Side-chain replacements in a minibinder designed against a TetR/AcrR family regulator

The target was a TetR/AcrR family transcriptional regulator from Pseudonocardiaceae.

Target sequence: MSWRDFYARRDIMDAVLKQARGNQAATLPFEEIDRAEELFGGREQLLLALYYRWTQLLGGYLRAELVGPEDSDNSPRDESDNADRATAAWQRAHRKHPTLRAVLDAGIETYPAVLRPALEREQRMLAISAGLADPYEPVAEITRIGASFLALIRHADHVPARHSGPVGQLMRLLTPAS

Starting binder sequence: PSLEDIKLFEKIFEEMKKILPYVLATSESEEKKLQSKKYVDLAKKYFEQGDLADAFLNAELFFDEVND

All structures and effects described here were predicted rather than measured, and real binding may differ.

After Glu31Asp and Leu52Asp, the binder was predicted to bind more tightly than the starting design. In binder helix 2, Glu31 had formed salt bridges with target Arg92 and Arg95, and the shorter Asp31 kept only the first. In helix 3, Leu52 had grazed target Trp3, whereas Asp52 lay against it and formed a hydrogen bond, a plausible source of the gain. This mutant became the template, the best design so far and the basis for further replacements.

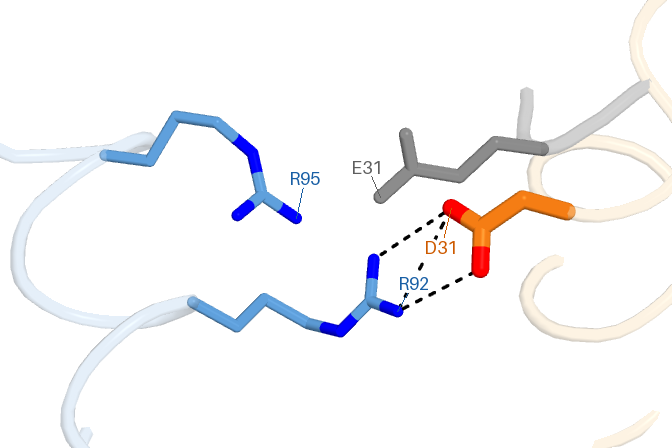
Glu31Asp beside target Arg92 and Arg95, with the old side chain in gray, the new one in orange and target residues in blue. Throughout, dashed lines are the polar contacts of just the one model drawn; only those that persist from model to model count as bonds in the text.

Leu42Gln and Ala53Val were assessed together, and the mutant was predicted to underperform the template by a wide margin. Binder Leu42 had rested on target Ala64, and binder Ala53 on target Trp3, but the mutant could not be placed reliably. A polar amide may have suited the first nonpolar contact poorly, or the branched valine may have crowded the second.

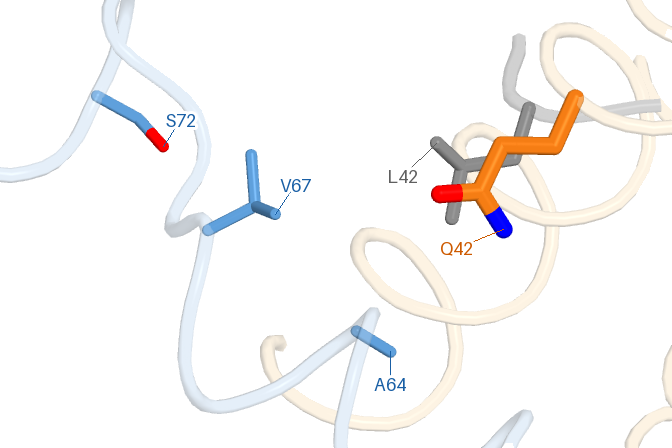
Leu42Gln with target Ala64, Val67 and Ser72.

The mutant carrying Asp5Ile and Ala53Thr fell far below the template in predicted binding. Both original residues had lain against target Trp3, and no dependable complex emerged without them. Threonine, like valine, branches close to the backbone and favors a helix less than alanine does, which may have disturbed this contact.

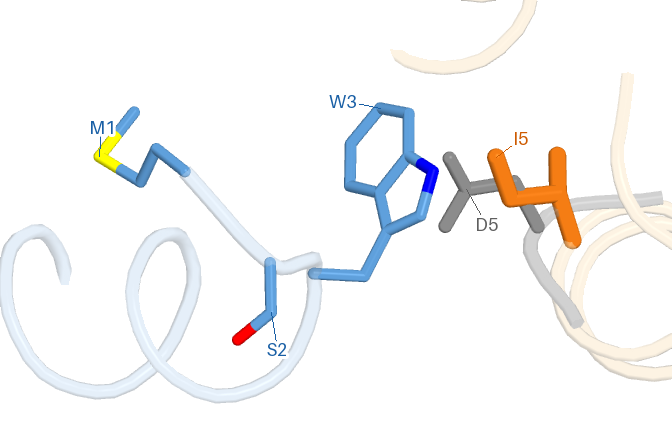
Asp5Ile with target Met1, Ser2 and Trp3.

After Ala53Ser and Phe56Tyr, the binder was expected to bind much more loosely. Binder Ala53 had touched target Trp3, and binder Phe56 had met target Trp3 and Tyr7. Each replacement added a hydroxyl at this aromatic patch, where shedding water could be costly, but the mutant's position was too uncertain to confirm this.

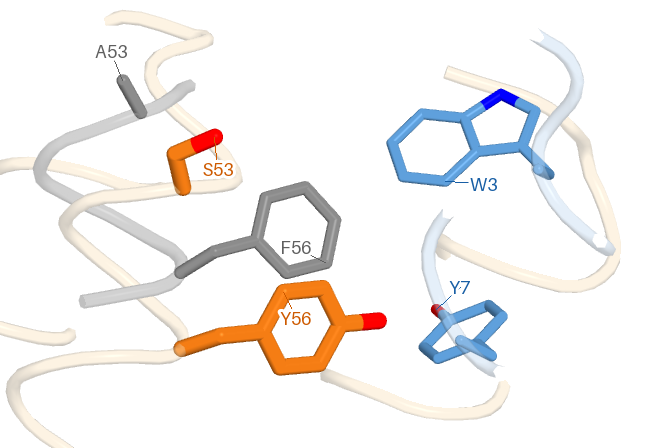
Phe56Tyr and Ala53Ser with target Trp3 and Tyr7.

When Glu4Trp and Phe56Tyr were assessed, modelled binding was far poorer than the template's. No convincing arrangement on the target was found. Tryptophan removed the charge with which Glu4, in binder helix 1, had paired with target Arg4. The recurrence of Phe56Tyr cast suspicion on its hydroxyl, although that replacement was not tested alone.

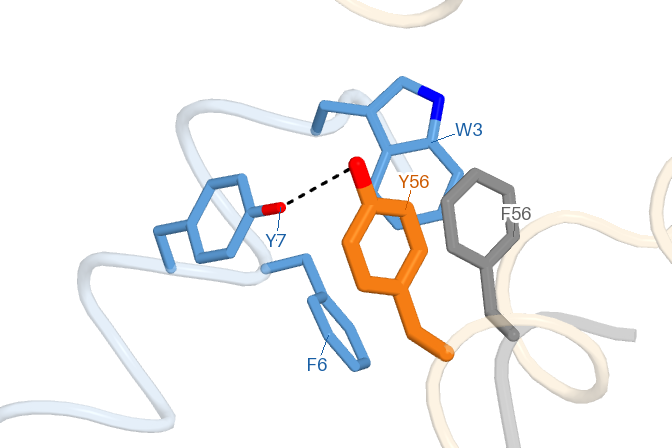
Phe56Tyr with target Trp3, Phe6 and Tyr7.

The mutant carrying Gln35Phe and Asp54Asn far outperformed the template in predicted binding. Binder Gln35 had leaned only on target Arg92, whereas the phenyl ring also covered target Ala64 and Glu65. Binder Asp54 had formed a salt bridge with target Arg63; Asn54 made no lasting contact, and binder Tyr46 settled against that arginine. The broader packing probably outweighed the lost charge pair. Both replacements entered the template.

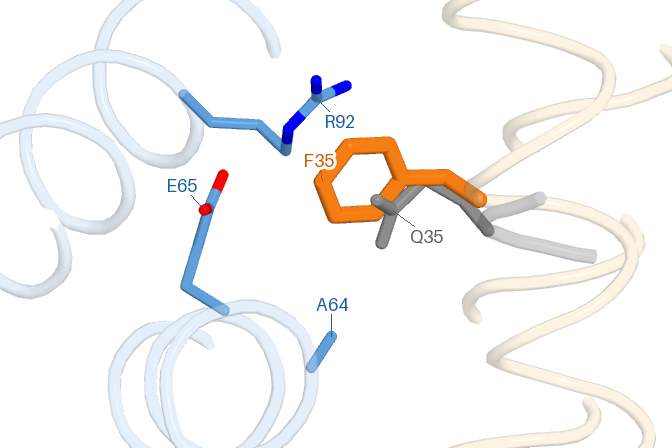
Gln35Phe with target Ala64, Glu65 and Arg92.

After Phe35Tyr and Tyr39Asp, predicted binding was much weaker. Both original rings had contacted target Ala64, and the mutant had no well-defined position on the target. Aspartate put a short, charged group where a ring had covered a methyl group, a likely penalty, though the new hydroxyl at binder position 35 may also have contributed.

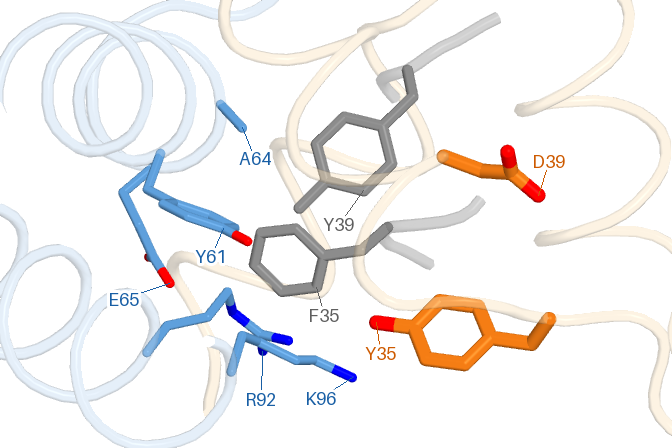
Phe35Tyr and Tyr39Asp, superimposed on the template's pose, with target Tyr61, Ala64, Glu65 and Arg92.

Asn58Tyr and Leu61Phe were assessed next, and the mutant was predicted to outperform the template. Binder Asn58 had lacked a stable partner, but Tyr58 lay over target Gly60 and hydrogen bonded to its backbone and to target Arg63. Binder Phe61 kept the leucine's contacts with target Gly60 and Tyr61 and added target Leu57. Glycine leaves a helix surface open, which probably made room for the rings. Elsewhere, binder Asp64 gained a salt bridge with target Lys96, and binder Tyr46 stopped packing against target Arg63. This mutant became the template.

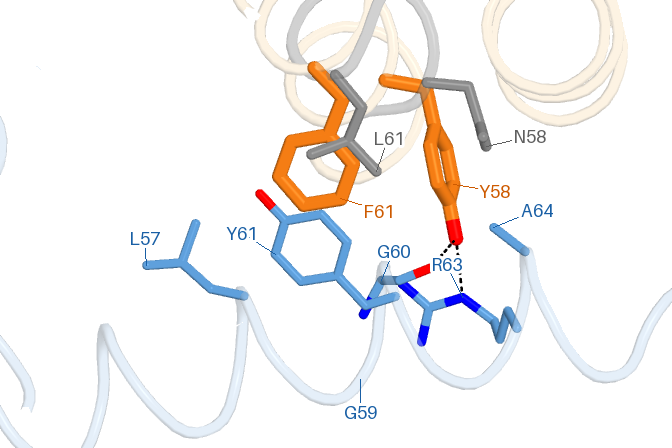
Leu61Phe and Asn58Tyr with target Leu57, Gly60, Tyr61 and Arg63.

The mutant carrying Phe61Leu and Asp68Ser roughly matched the template in predicted binding. Leucine gave up the contact with target Leu57, and serine at the binder's C terminus turned a salt bridge with target Lys96 into a hydrogen bond. Salt bridges from binder Asp64 and Glu65 to target Lys96 and Arg92, respectively, also disappeared. This tolerance suggested that Tyr58 had mattered more than Phe61 in the preceding gain. The template was retained.

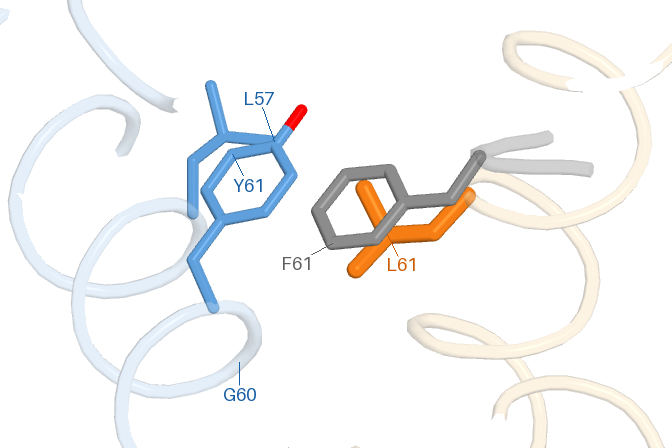
Phe61Leu with target Leu57, Gly60 and Tyr61.

After Asp5Leu and Leu57Val, the binder was expected to bind far more loosely. Binder Leu5 lay against target Trp3, which the aspartate had only brushed in this template. Binder Leu57 had lightly touched target Gln56, Leu57, Gly60 and Arg63, whereas valine packed against Gln56 alone. These contacts did not readily explain so large a loss; valine's shorter reach or weaker helix preference may have played a part.

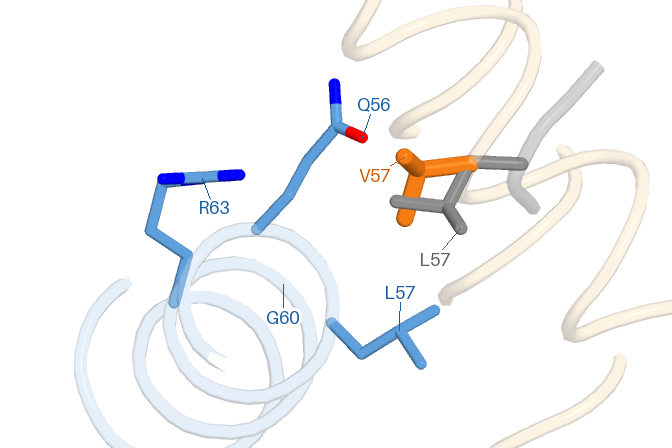
Leu57Val with target Gln56, Leu57, Gly60 and Arg63.

On assessment of Asn54Met and Glu60Arg, the mutant underperformed the template in modelled binding. Binder Asn54, by now hydrogen bonded to target Arg63, gave way to a methionine that merely lay alongside it. Binder Glu60 had paired with target Arg10, so arginine brought like charges together, probably unfavorably. Binder Tyr58 lost its bond to target Arg63 and binder Asp64 its bridge to target Lys96. New packing of binder Lys38 and Asp41 against target Pro69 evidently did not compensate.

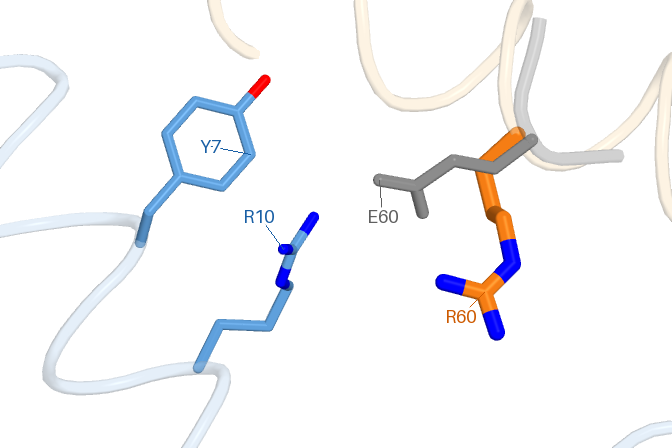
Glu60Arg with target Tyr7 and Arg10.

The mutant carrying Ala53Tyr and Phe61Met trailed far behind the template in predicted binding. Binder Tyr53 reached beyond target Trp3 to Phe6 and Gln56, hydrogen bonding to the latter, while binder Met61 lost the contact with target Leu57. A hydrogen bond from binder Tyr46 to target Arg63 vanished, as did the bridge from binder Asp64 to target Lys96. Since leucine had been tolerated at position 61 with the same contacts as methionine, bulk at position 53 seemed the likelier cause.

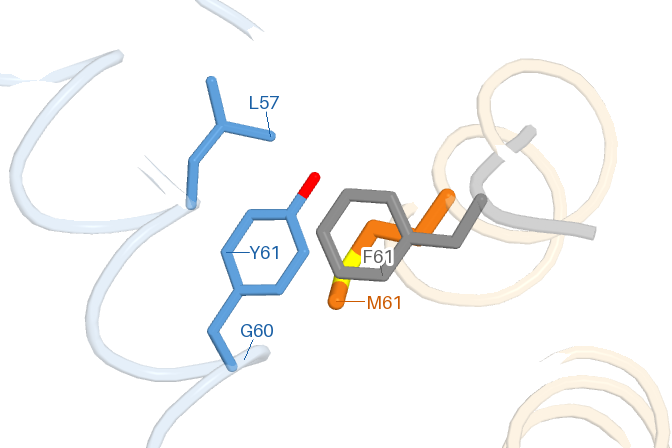
Phe61Met with target Leu57, Gly60 and Tyr61.

After Lys38Asn and Asp64Glu, computed binding was much looser. Binder Lys38 had hydrogen bonded to the backbone of target Ala64 and Val67, which asparagine was apparently too short to reach. Binder Glu64 only skimmed target Tyr61, Lys96 and His97, losing the aspartate's salt bridge despite having the same charge. Binder Phe35 also left target Ala64, and binder Tyr46 lost its bond to target Arg63, suggesting a wider disturbance along helix 2.

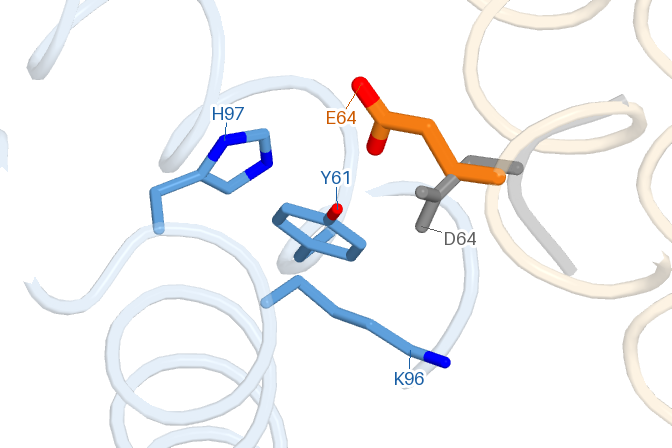
Asp64Glu with target Tyr61, Lys96 and His97.

Tyr39Phe and Tyr58Phe were assessed, and the mutant was predicted to fall well short of the template. Each replacement removed only a hydroxyl. Binder Phe58 lay against target Gly60 and Arg63 without the hydrogen bonds to either, and binder Phe39 merely grazed target Tyr61 and Ala64, where tyrosine had packed against Ala64. Binder Asp64 again lost its salt bridge. The large drop suggested that at least one hydroxyl mattered, most plausibly that of Tyr58.

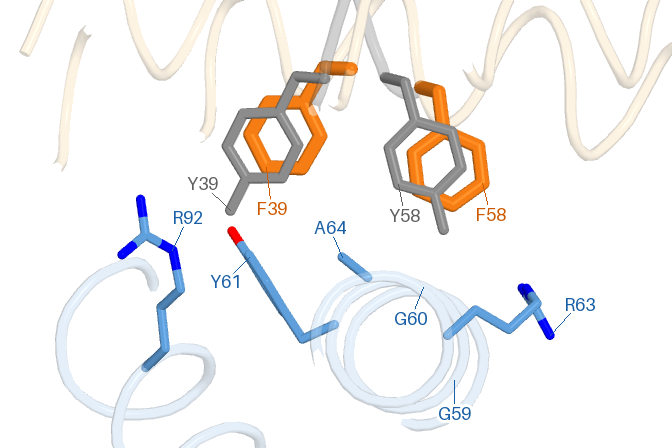
Tyr58Phe and Tyr39Phe with target Gly60, Tyr61, Arg63 and Ala64.

The mutant carrying Lys38Tyr and Phe56Asn greatly underperformed the template in predicted binding. Binder Tyr38 exchanged the lysine's backbone hydrogen bonds for packing against target Ala64, Gly68 and Pro69. Binder Asn56 made the opposite exchange, hydrogen bonding to target Tyr7 where the ring had packed. Binder Tyr46 also lost its bond to target Arg63. The type of contact thus appeared to matter at one or both sites.

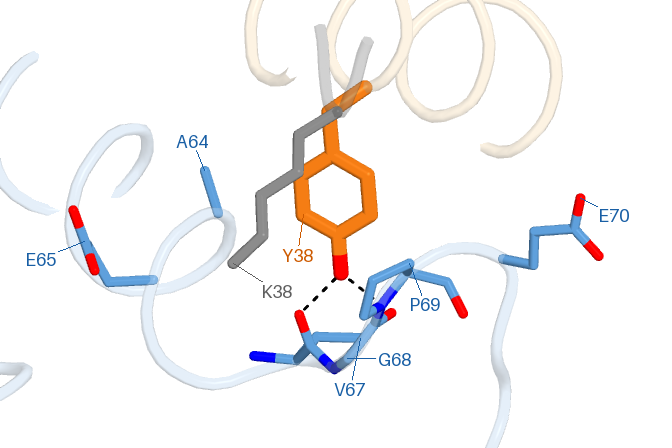
Lys38Tyr with target Ala64, Val67, Gly68 and Pro69.

After Tyr46Arg and Asp68Gly, the binder was predicted to bind much more weakly. Binder Arg46 set a positive charge against target Arg63 in place of a hydrogen bond, and binder Gly68 lost the link to target Lys96. Repulsion seemed the stronger explanation, because the serine mutant had given up the same terminal salt bridge without evident cost, although it had kept a hydrogen bond.

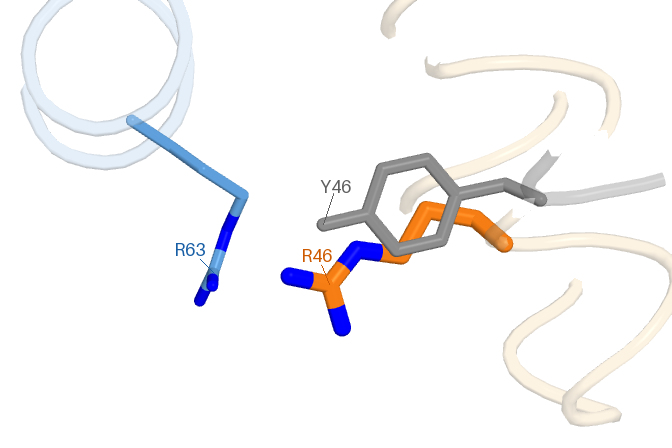
Tyr46Arg with target Arg63.

When Ala53Leu and Phe61Tyr were assessed, modelled binding was poorer than the template's. Binder Leu53 touched target Phe6 as well as Trp3. Binder Tyr61 kept the ring's packing and added a hydrogen bond to the backbone of target Leu57. These added contacts did not explain the decline, which was nevertheless consistent with a preference for alanine at binder position 53.

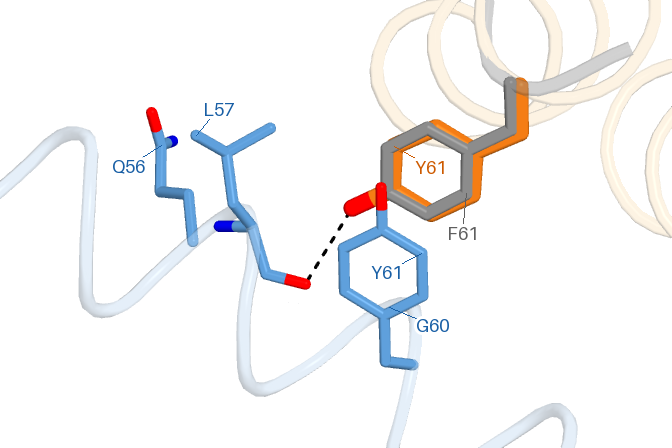
Phe61Tyr with target Gln56, Leu57, Gly60 and Tyr61.

The mutant carrying Lys38Leu and Leu57Asp ranked far below the template in predicted binding. No trustworthy complex was obtained. A leucine side chain could not supply the lysine's hydrogen bonds to target Ala64 and Val67, and aspartate introduced a charge facing the largely nonpolar surface at target Leu57 and Gly60. Either could have been responsible.

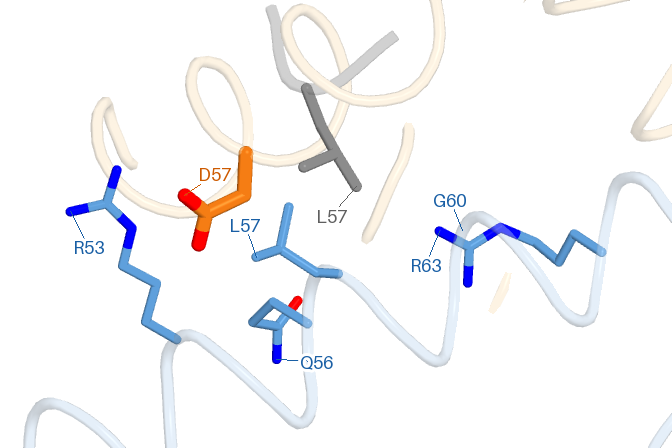
Leu57Asp with target Arg53, Gln56, Leu57, Gly60 and Arg63.

The best design overall carried Glu31Asp, Gln35Phe, Leu52Asp, Asp54Asn, Asn58Tyr and Leu61Phe. Its interface was modelled with confidence, and its predicted binding was far better than that of the starting design.

Final binder sequence: PSLEDIKLFEKIFEEMKKILPYVLATSESEDKKLFSKKYVDLAKKYFEQGDDANAFLYAEFFFDEVND

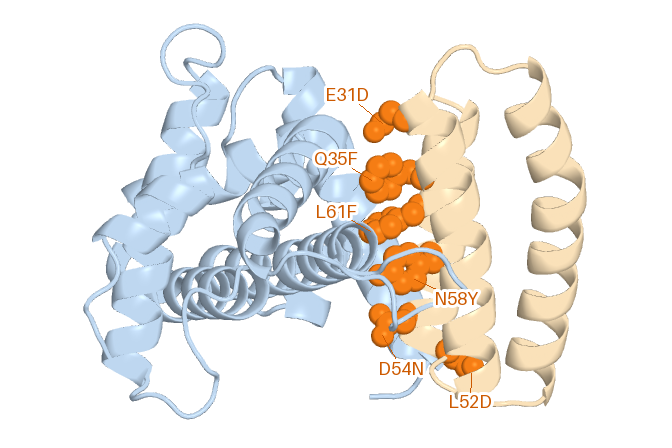
The whole final complex, with the target in pale blue, the binder in pale orange and side chains that differ from the start as orange spheres.

Because replacements came in pairs, preferences at single positions remained inferences. The predictions favored aromatic cover of the target helix around Gly60 and Ala64, supplied by binder Phe35, Tyr39 and a hydrogen-bonding Tyr58, alongside leucines at 42 and 57 and phenylalanine or leucine at 61. They also favored binder Lys38 reaching the target backbone, and neutral polar groups at binder 46 and 54 facing target Arg63. At target Trp3 and Tyr7, the preferred binder residues were Asp52, a small Ala53 and an unsubstituted Phe56 ring. Acidic binder residues at 4, 31, 60, 64, 65 and 68 complemented target Arg4, Arg10, Arg92 and Lys96, although some C-terminal bridges appeared dispensable.

The predictions disfavored positive charges opposite target Arg10 or Arg63, shorter or more polar residues in place of the binder's packing groups at 39, 42, 56 and 57, and loss of the hydrogen bonds from binder Lys38 or Tyr58. Every mutant that replaced binder Ala53 was predicted to bind less well, even when the new side chain touched more of the target.